# Tuning a nanobody against a Pseudomonas peptidase

The target is a peptidase from an unclassified Pseudomonas, possibly just one domain of it. The site is a largely helical surface that mixes charged, polar and hydrophobic side chains.

Target sequence: MPFTQLNQELRHDLKQAADLLNWCGVDLSKLSVRLSEAGREEDAQEALRIAQALQETEDKLTEYADEVRVGRIVRGKAE

Starting nanobody (VHH): QVQLQESGGGLVQAGGSLRLSCAASGSLLSKYVVGWYRQAPGKQRELVAVIIKKLINYADSVKGRFTISRDNAKNTVYLQMDSLRPEDTAVYYCNAFLWDDRGANYWGQGTQVTVSS

Co-folded model of the target and the binder:
Amino acid sequence: MPFTQLNQELRHDLKQAADLLNWCGVDLSKLSVRLSEAGREEDAQEALRIAQALQETEDKLTEYADEVRVGRIVRGKAE
Amino acid sequence: QVQLQESGGGLVQAGGSLRLSCAASGSLLSKYVVGWYRQAPGKQRELVAVIIKKLINYADSVKGRFTISRDNAKNTVYLQMDSLRPEDTAVYYCNAFLWDDRGANYWGQGTQVTVSS
Repeated sequence: MPFTQLNQELRHDLKQAADLLNWCGVDLSKLSVRLSEAGREEDAQEALRIAQALQETEDKLTEYADEVRVGRIVRGKAE
Repeated sequence: QVQLQESGGGLVQAGGSLRLSCAASGSLLSKYVVGWYRQAPGKQRELVAVIIKKLINYADSVKGRFTISRDNAKNTVYLQMDSLRPEDTAVYYCNAFLWDDRGANYWGQGTQVTVSS
């Protein structure tokens, strides 16, 4: 089995996970606005803290997916 | 530790525009969640706009009229306010905080925006 197929699968999985983190961050940031409009500023800031953490992690997974694309990360078979 | 200084407030007629600046010193503002808040007399402070890296959100009352942006080279976040209304009259505050350090939550001293009819 060629490294190319395993790497294509890994890149796809990393991109899918990054997309999920992005969408969760978007939804939490929208929730923070609604919480603030309801007078819940502490909860709104907490939602924003979580959204920032998700965006930071999304950036890492996106970087790893690019490293797989260019061959700096390769997935091998376990022995 | 970051220190925040707002500027750009003033008196403007309804329908006019203002651009607020939040200049930071002591740390890079690009690391922070940055928000613009406003407080009218006798009211609670409310979130107007927030920027998290590239993610941006607005309160419904200002969506389509206000734009938040970041200039990392100047360590500054802006709030462009167009189509201003008398109900936008408030002290506007800049806020910056970090997700992984709960003691890192900083506020500017505020800038007054007054919109006359």

All structures and outcomes here are computed predictions, untested by experiment. Numbering runs sequentially along each chain and follows no antibody scheme. Swapped residues belong to the binder, and the partners they contact belong to the target. Each design is compared with the parent sequence, the best so far, which changes only where stated.

## 1. V33H and N95Y

Problem: Binder Val33 in CDR1 rests against target Leu48 and Gln52, while Asn95 in CDR3 hydrogen-bonds to Gln45. What happens when both become rings?

Solution: Predicted binding is greatly reduced, and no reliable pose emerges. Crowding is plausible, but either swap could be responsible.

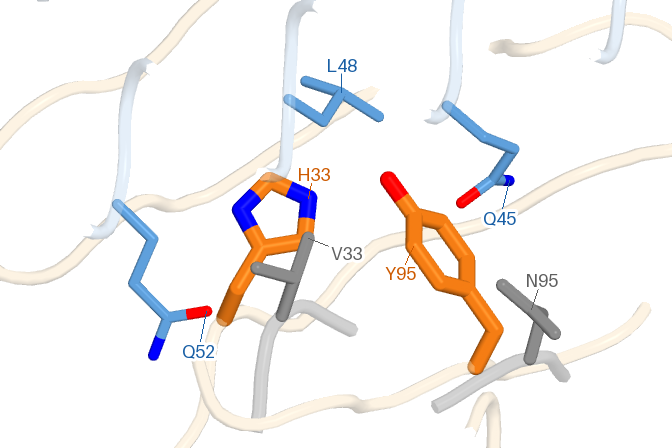
V33H and N95Y near target Gln45, Leu48 and Gln52, with old side chains gray, new ones orange and target residues blue. Each close-up shows one of several predicted models, with close polar atoms joined by dashes; the text counts only contacts that most of the models share.

## 2. Y32L and W99M

Problem: Tyr32 in CDR1 grazes target Gln52. Trp99 in CDR3 covers Arg49, Gln52 and Ala53, with a backbone hydrogen bond to Gln52. How do nonaromatic replacements fare?

Solution: Predicted affinity decreases. The binder cannot be placed confidently, perhaps because it misses tryptophan's broad surface, though the swaps are not separated.

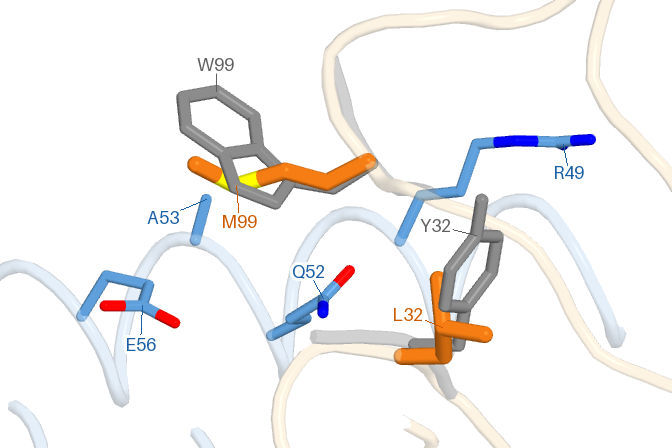
W99M and Y32L beside target Arg49, Gln52 and Ala53.

## 3. K31P and V33R

Problem: In CDR1, Lys31 makes a backbone hydrogen bond to target Gln52, and binder Val33 meets Leu48 and Gln52. What do proline and arginine do here?

Solution: Predicted affinity decreases sharply, leaving the pose uncertain. Proline may distort the loop, or arginine may be too large for valine's place.

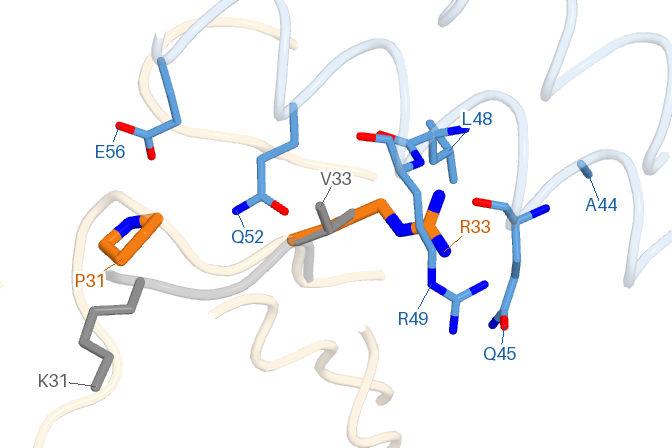
V33R and K31P, overlaid on the parent's pose, near target Leu48 and Gln52.

## 4. A59M

Problem: Ala59 in CDR2 only brushes target Val33 and Glu37. Does a longer side chain matter?

Solution: Predicted binding is essentially unchanged. Methionine makes equally faint contact, suggesting a peripheral position, although binder Leu47 loses its packing against target Val33.

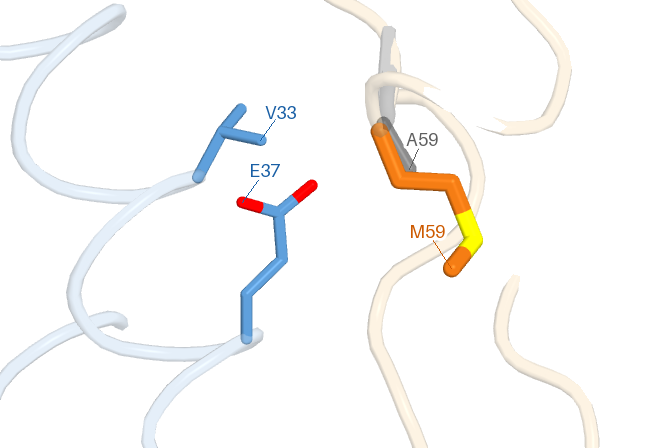
A59M beside target Val33 and Glu37.

## 5. F97M and R102P

Problem: In CDR3, Phe97 lies against target Gln45, Leu48 and Arg49. Arg102 forms a salt bridge with Glu46 but also presses on the like-charged Arg49. What follows from swapping both?

Solution: Predicted binding is improved, and this design becomes the parent sequence. Met97 keeps the same partners, Pro102 has no lasting contact, and binder Leu47 stops packing against Ser36. Relief of charge repulsion or methionine's flexible fit could explain the gain.

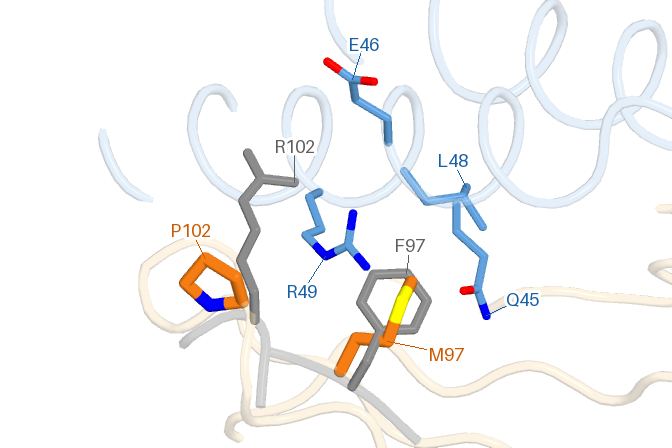
F97M and R102P with target Gln45, Glu46, Leu48 and Arg49.

## 6. K54T

Problem: Lys54 in CDR2 forms a salt bridge with target Glu58. What is the effect of removing its charge?

Solution: Predicted affinity holds about level. Thr54 makes no steady contact, and binder Lys53 loses packing against Gln55 and Glu56. The bridge probably contributes little, as is common for charge pairs exposed to water.

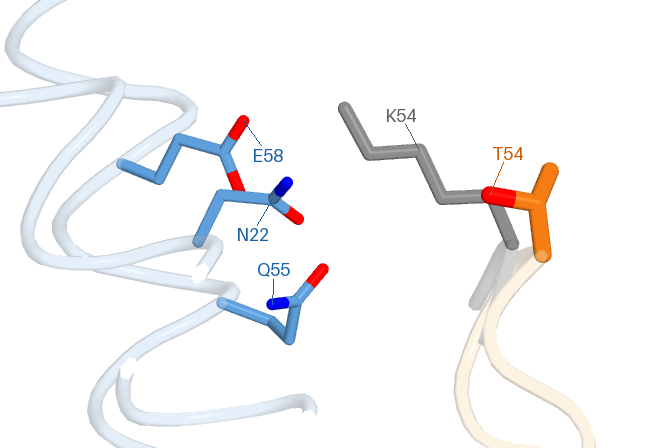
K54T near target Asn22, Gln55 and Glu58.

## 7. I52R

Problem: Ile52 in CDR2 sits against target Ala51, Gln52 and Gln55. How does a long, positive side chain compare?

Solution: Predicted binding is strongly reduced. Arg52 still meets Gln52 and adds a backbone hydrogen bond to Gln55 and a salt bridge to Glu56, but binder Lys53 loses its hold on Glu56. The new bridge seems merely to displace an old one while sacrificing hydrophobic packing.

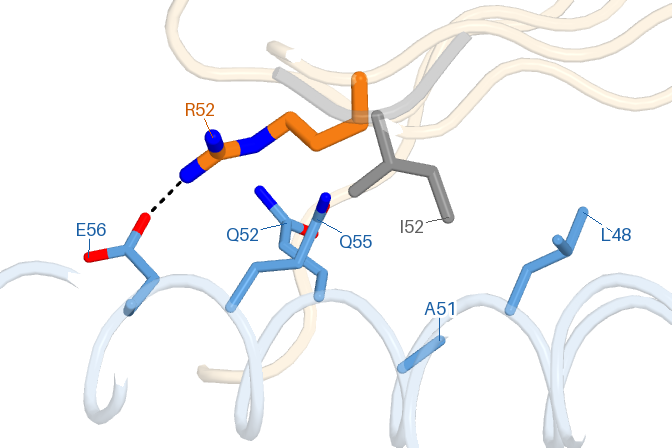
I52R among target Ala51, Gln52, Gln55 and Glu56.

## 8. Y32E and N57E

Problem: Tyr32 skims target Gln52, while Asn57 in CDR2 hydrogen-bonds to Ser29 and leans on Ser29 and Lys30. What do two glutamates bring?

Solution: Predicted binding is about the same. Glu32 stays marginal, and Glu57 keeps asparagine's contacts while reaching target Val33. Binder Leu47 and Ile52 also gain packing, so the contacts do not explain the flat result.

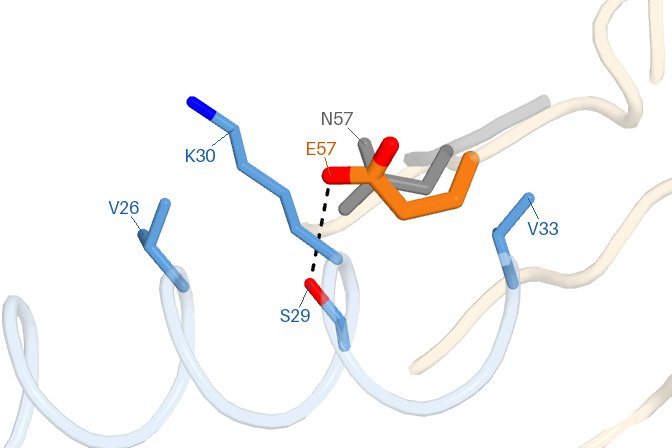
N57E with target Ser29, Lys30 and Val33.

## 9. I52E and L98Y

Problem: Ile52 contacts target Ala51, Gln52 and Gln55, whereas Leu98 in CDR3 hardly reaches Arg49 and Gln52. How does this pair of swaps fare?

Solution: Predicted affinity decreases. Glu52 trades its packing for a hydrogen bond to Gln55, binder Lys53 loses packing too, and Tyr98 remains peripheral. The loss of a hydrophobic residue at 52 is the likelier cause.

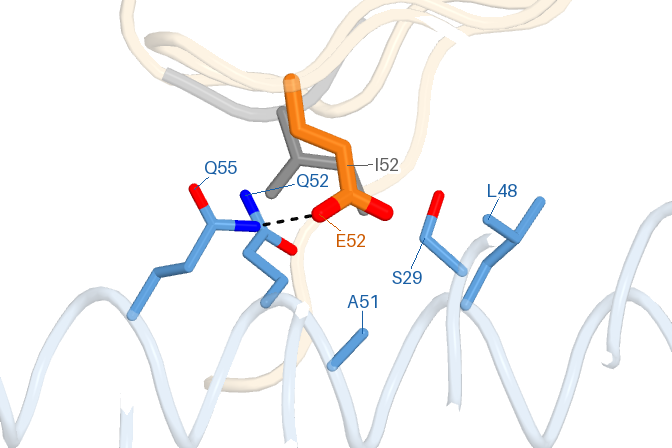
I52E near target Ala51, Gln52 and Gln55.

## 10. L98I and W99Y

Problem: Leu98 lightly touches target Arg49 and Gln52, and Trp99 spans both plus Ala53. What comes of two conservative swaps?

Solution: Predicted affinity increases, and both swaps enter the parent sequence. Ile98 stays at the margin, while Tyr99 retains tryptophan's contacts and adds Glu56. Either that contact or a loop shaped by isoleucine's branching might help.

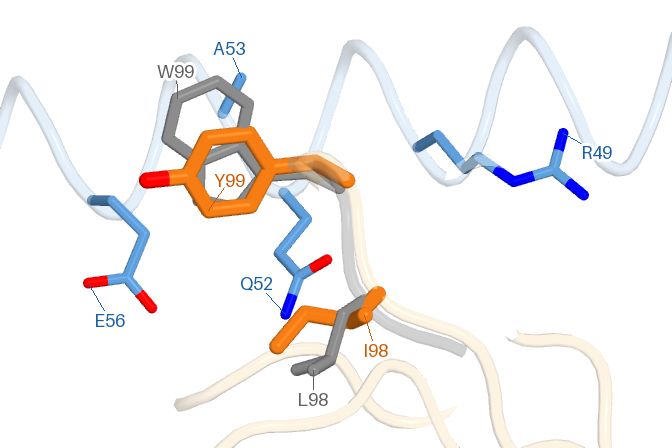
W99Y and L98I beside target Arg49, Gln52, Ala53 and Glu56.

## 11. Y99I

Problem: Tyr99 lies across target Arg49, Gln52, Ala53 and Glu56. How does a branched aliphatic residue compare?

Solution: There is a large decrease in predicted affinity. Ile99 keeps Arg49 and Gln52 but misses Ala53 and Glu56, and binder Lys53 loses its bridge to Glu56. Isoleucine appears too short to cover this stretch of helix.

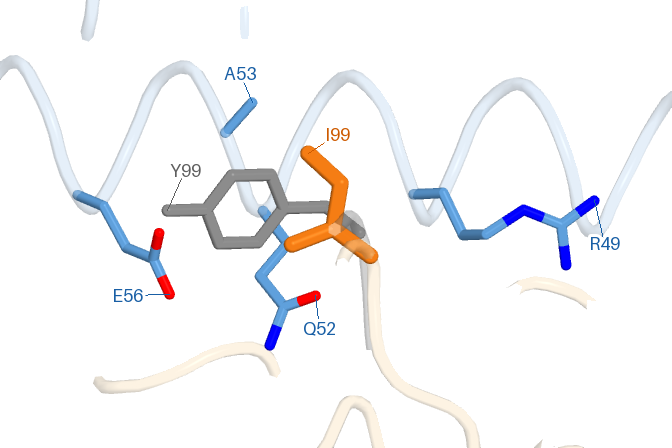
Y99I with target Arg49, Gln52, Ala53 and Glu56.

## 12. L55Y

Problem: Leu55 in CDR2 nestles against target Val26, Ser29 and Gln55. What does an aromatic ring do here?

Solution: Predicted binding is reduced. Tyr55 hydrogen-bonds to Asn22 but leaves Ser29. Binder Lys53 loses packing against Glu56, and binder Lys54 a salt bridge to Asp59, suggesting that the rigid ring shifts the loop.

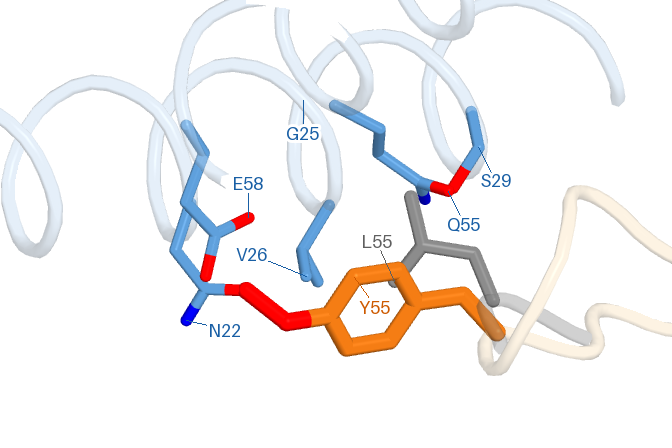
L55Y near target Asn22, Val26, Ser29 and Gln55.

## 13. L55H

Problem: Leu55 again starts against target Val26, Ser29 and Gln55. What about a smaller, more polar ring?

Solution: Predicted affinity decreases steeply. His55 touches Asn22 and hydrogen-bonds to Gln55, and the same lysine contacts disappear. Unlike tyrosine, it also abandons hydrophobic Val26, which may explain the larger drop.

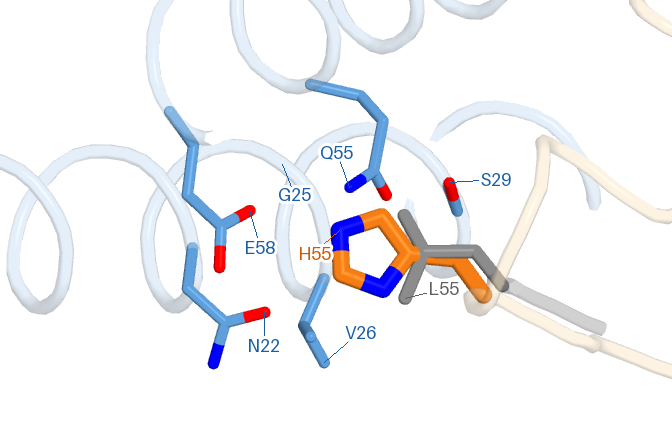
L55H near target Asn22, Val26 and Gln55.

## 14. M97N and Y99E

Problem: Met97 contacts target Gln45, Leu48 and Arg49, and Tyr99 extends from Arg49 to Glu56. How do an amide and an acid fare?

Solution: Predicted binding is severely reduced, with no dependable pose. Together the swaps probably remove too much of CDR3's packing surface.

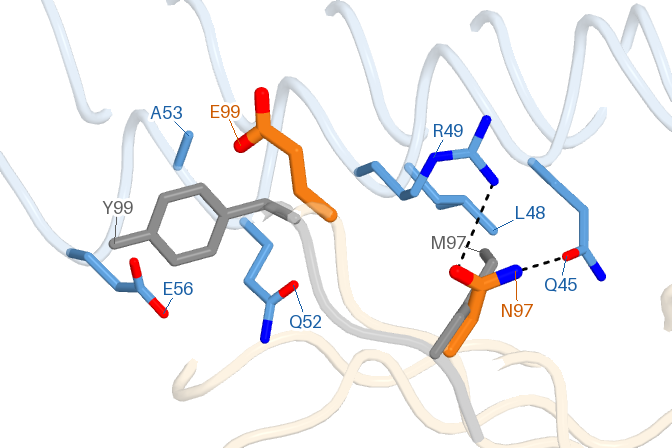
Y99E and M97N with target Leu48, Arg49, Gln52 and Glu56.

## 15. V33D

Problem: Binder Val33 touches target Leu48 and Gln52. What does a charged residue of similar size do?

Solution: Predicted affinity decreases greatly. Asp33 keeps Gln52 but loses Leu48, while binder Ile52 gains Ala51. Placing a charge beside leucine is likely costly.

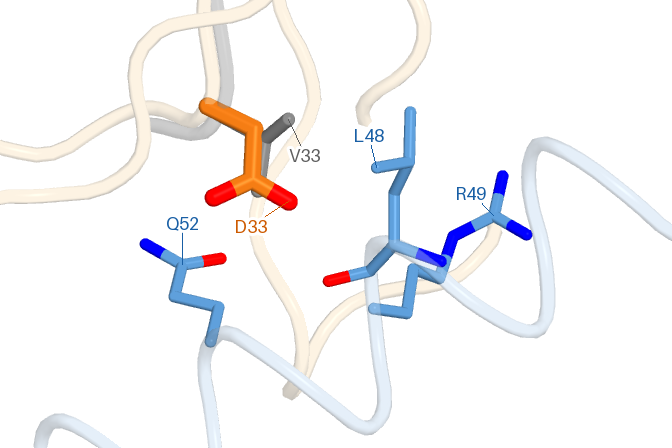
V33D beside target Leu48, Arg49 and Gln52.

## 16. Y99W

Problem: Tyr99 covers target Arg49, Gln52, Ala53 and Glu56. What if tryptophan returns while binder Ile98 stays?

Solution: Predicted binding is practically unchanged. Trp99 gives up only Glu56. Either ring apparently serves, which points to L98I as a contributor in design 10.

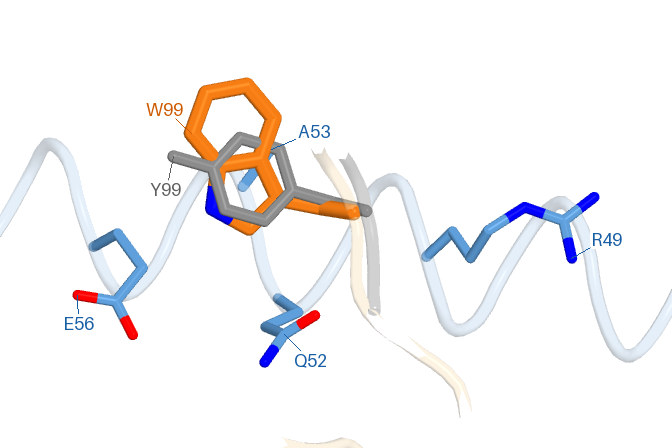
Y99W against target Arg49, Gln52, Ala53 and Glu56.

## 17. I52L and Y99K

Problem: Ile52 now rests on target Leu48 and Gln52, and Tyr99 reaches from Arg49 to acidic Glu56. How do leucine and lysine compare?

Solution: Predicted binding is reduced. Leu52 meets Ala51, Gln52 and Gln55. Lys99 keeps tyrosine's partners and bridges to Glu56, but binder Lys53 loses that bridge and its packing. The lysines may compete, though I52L could also contribute.

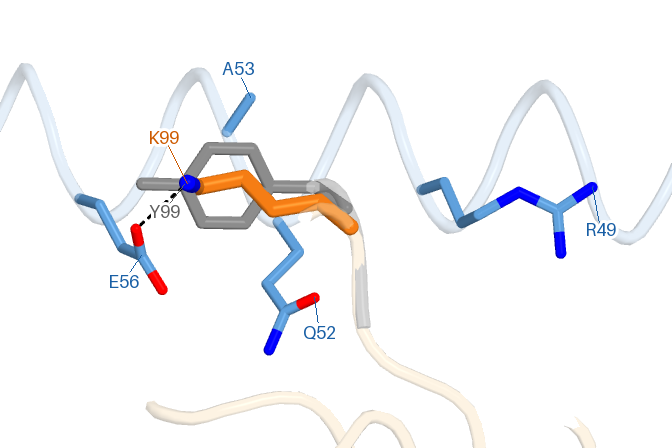
Y99K with target Arg49, Gln52, Ala53 and Glu56.

## 18. N57Q

Problem: Asn57 touches and hydrogen-bonds to target Ser29. Does one extra methylene matter?

Solution: Predicted affinity increases, so the swap joins the parent sequence. Gln57 preserves the Ser29 contacts and also leans on Lys30. Its reach may allow a better fit, although the similarly long glutamate brings no net gain alongside Y32E.

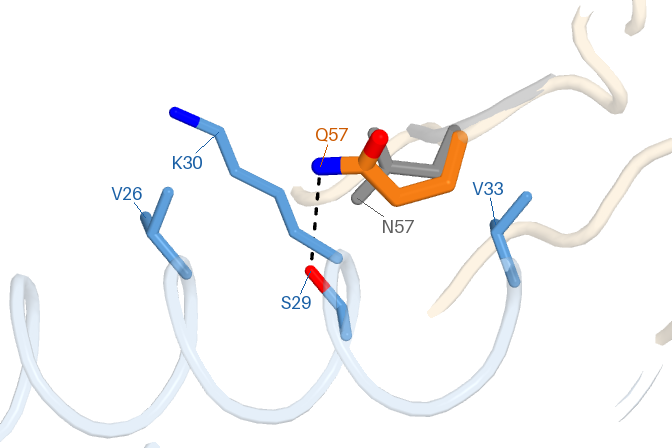
N57Q beside target Ser29 and Lys30.

## 19. L55R and A59K

Problem: Leu55 now lies on target Gly25, Val26 and Gln55, while Ala59 grazes target Val33 and Glu37. What do two positive charges change?

Solution: Predicted binding is roughly unchanged. Arg55 keeps leucine's partners, adding a hydrogen bond to Asn22 and a salt bridge to Glu58. Lys59 stays peripheral, and binder Asp60 gains packing against Glu37. Arginine's flexible hydrocarbon stem probably stands in for leucine.

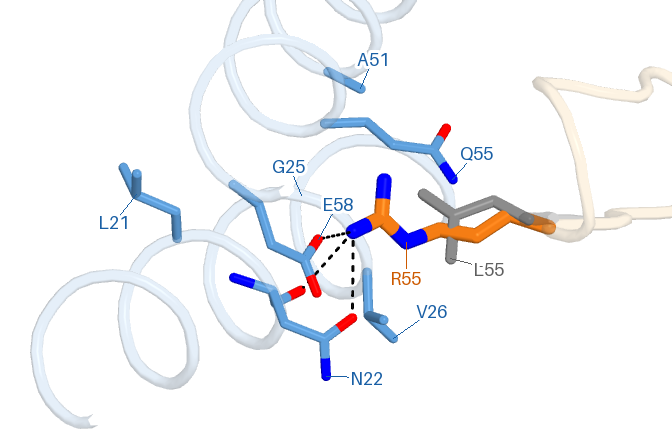
L55R among target Asn22, Val26, Gln55 and Glu58.

## The final design and what the target favors

Design 18 is the best overall, carrying N57Q, F97M, L98I, W99Y and R102P. Its predicted binding is greatly improved over the start, and its interface is modelled with moderate confidence.

Final sequence: QVQLQESGGGLVQAGGSLRLSCAASGSLLSKYVVGWYRQAPGKQRELVAVIIKKLIQYADSVKGRFTISRDNAKNTVYLQMDSLRPEDTAVYYCNAMIYDDPGANYWGQGTQVTVSS

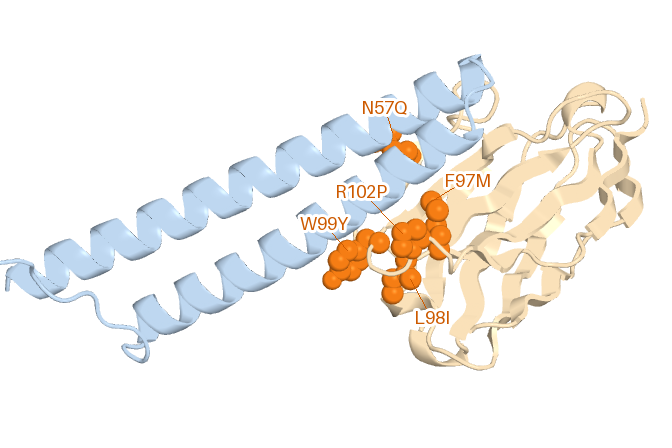
The final complex, with the target pale blue, the binder pale orange and side chains that differ from the start as orange spheres.

The predictions favor hydrophobic binder residues around target Leu48 and Gln52: compact valine at 33, isoleucine at 52 and methionine at 97, the last adopted together with proline at 102. They favor a broad aromatic at binder position 99 beside Ile98, and glutamine at 57 to meet target Ser29 and Lys30. Binder position 55 suits a nonaromatic chain that keeps contact with target Val26, while 54 and 59 tolerate the swaps tried.

The predictions disfavor charge or added bulk at binder position 33, charge at 52, rings at 55 and loss of the ring at 99. Designs that break the salt bridge from binder Lys53 to target Glu56 have reduced predicted binding, even when another residue takes it over.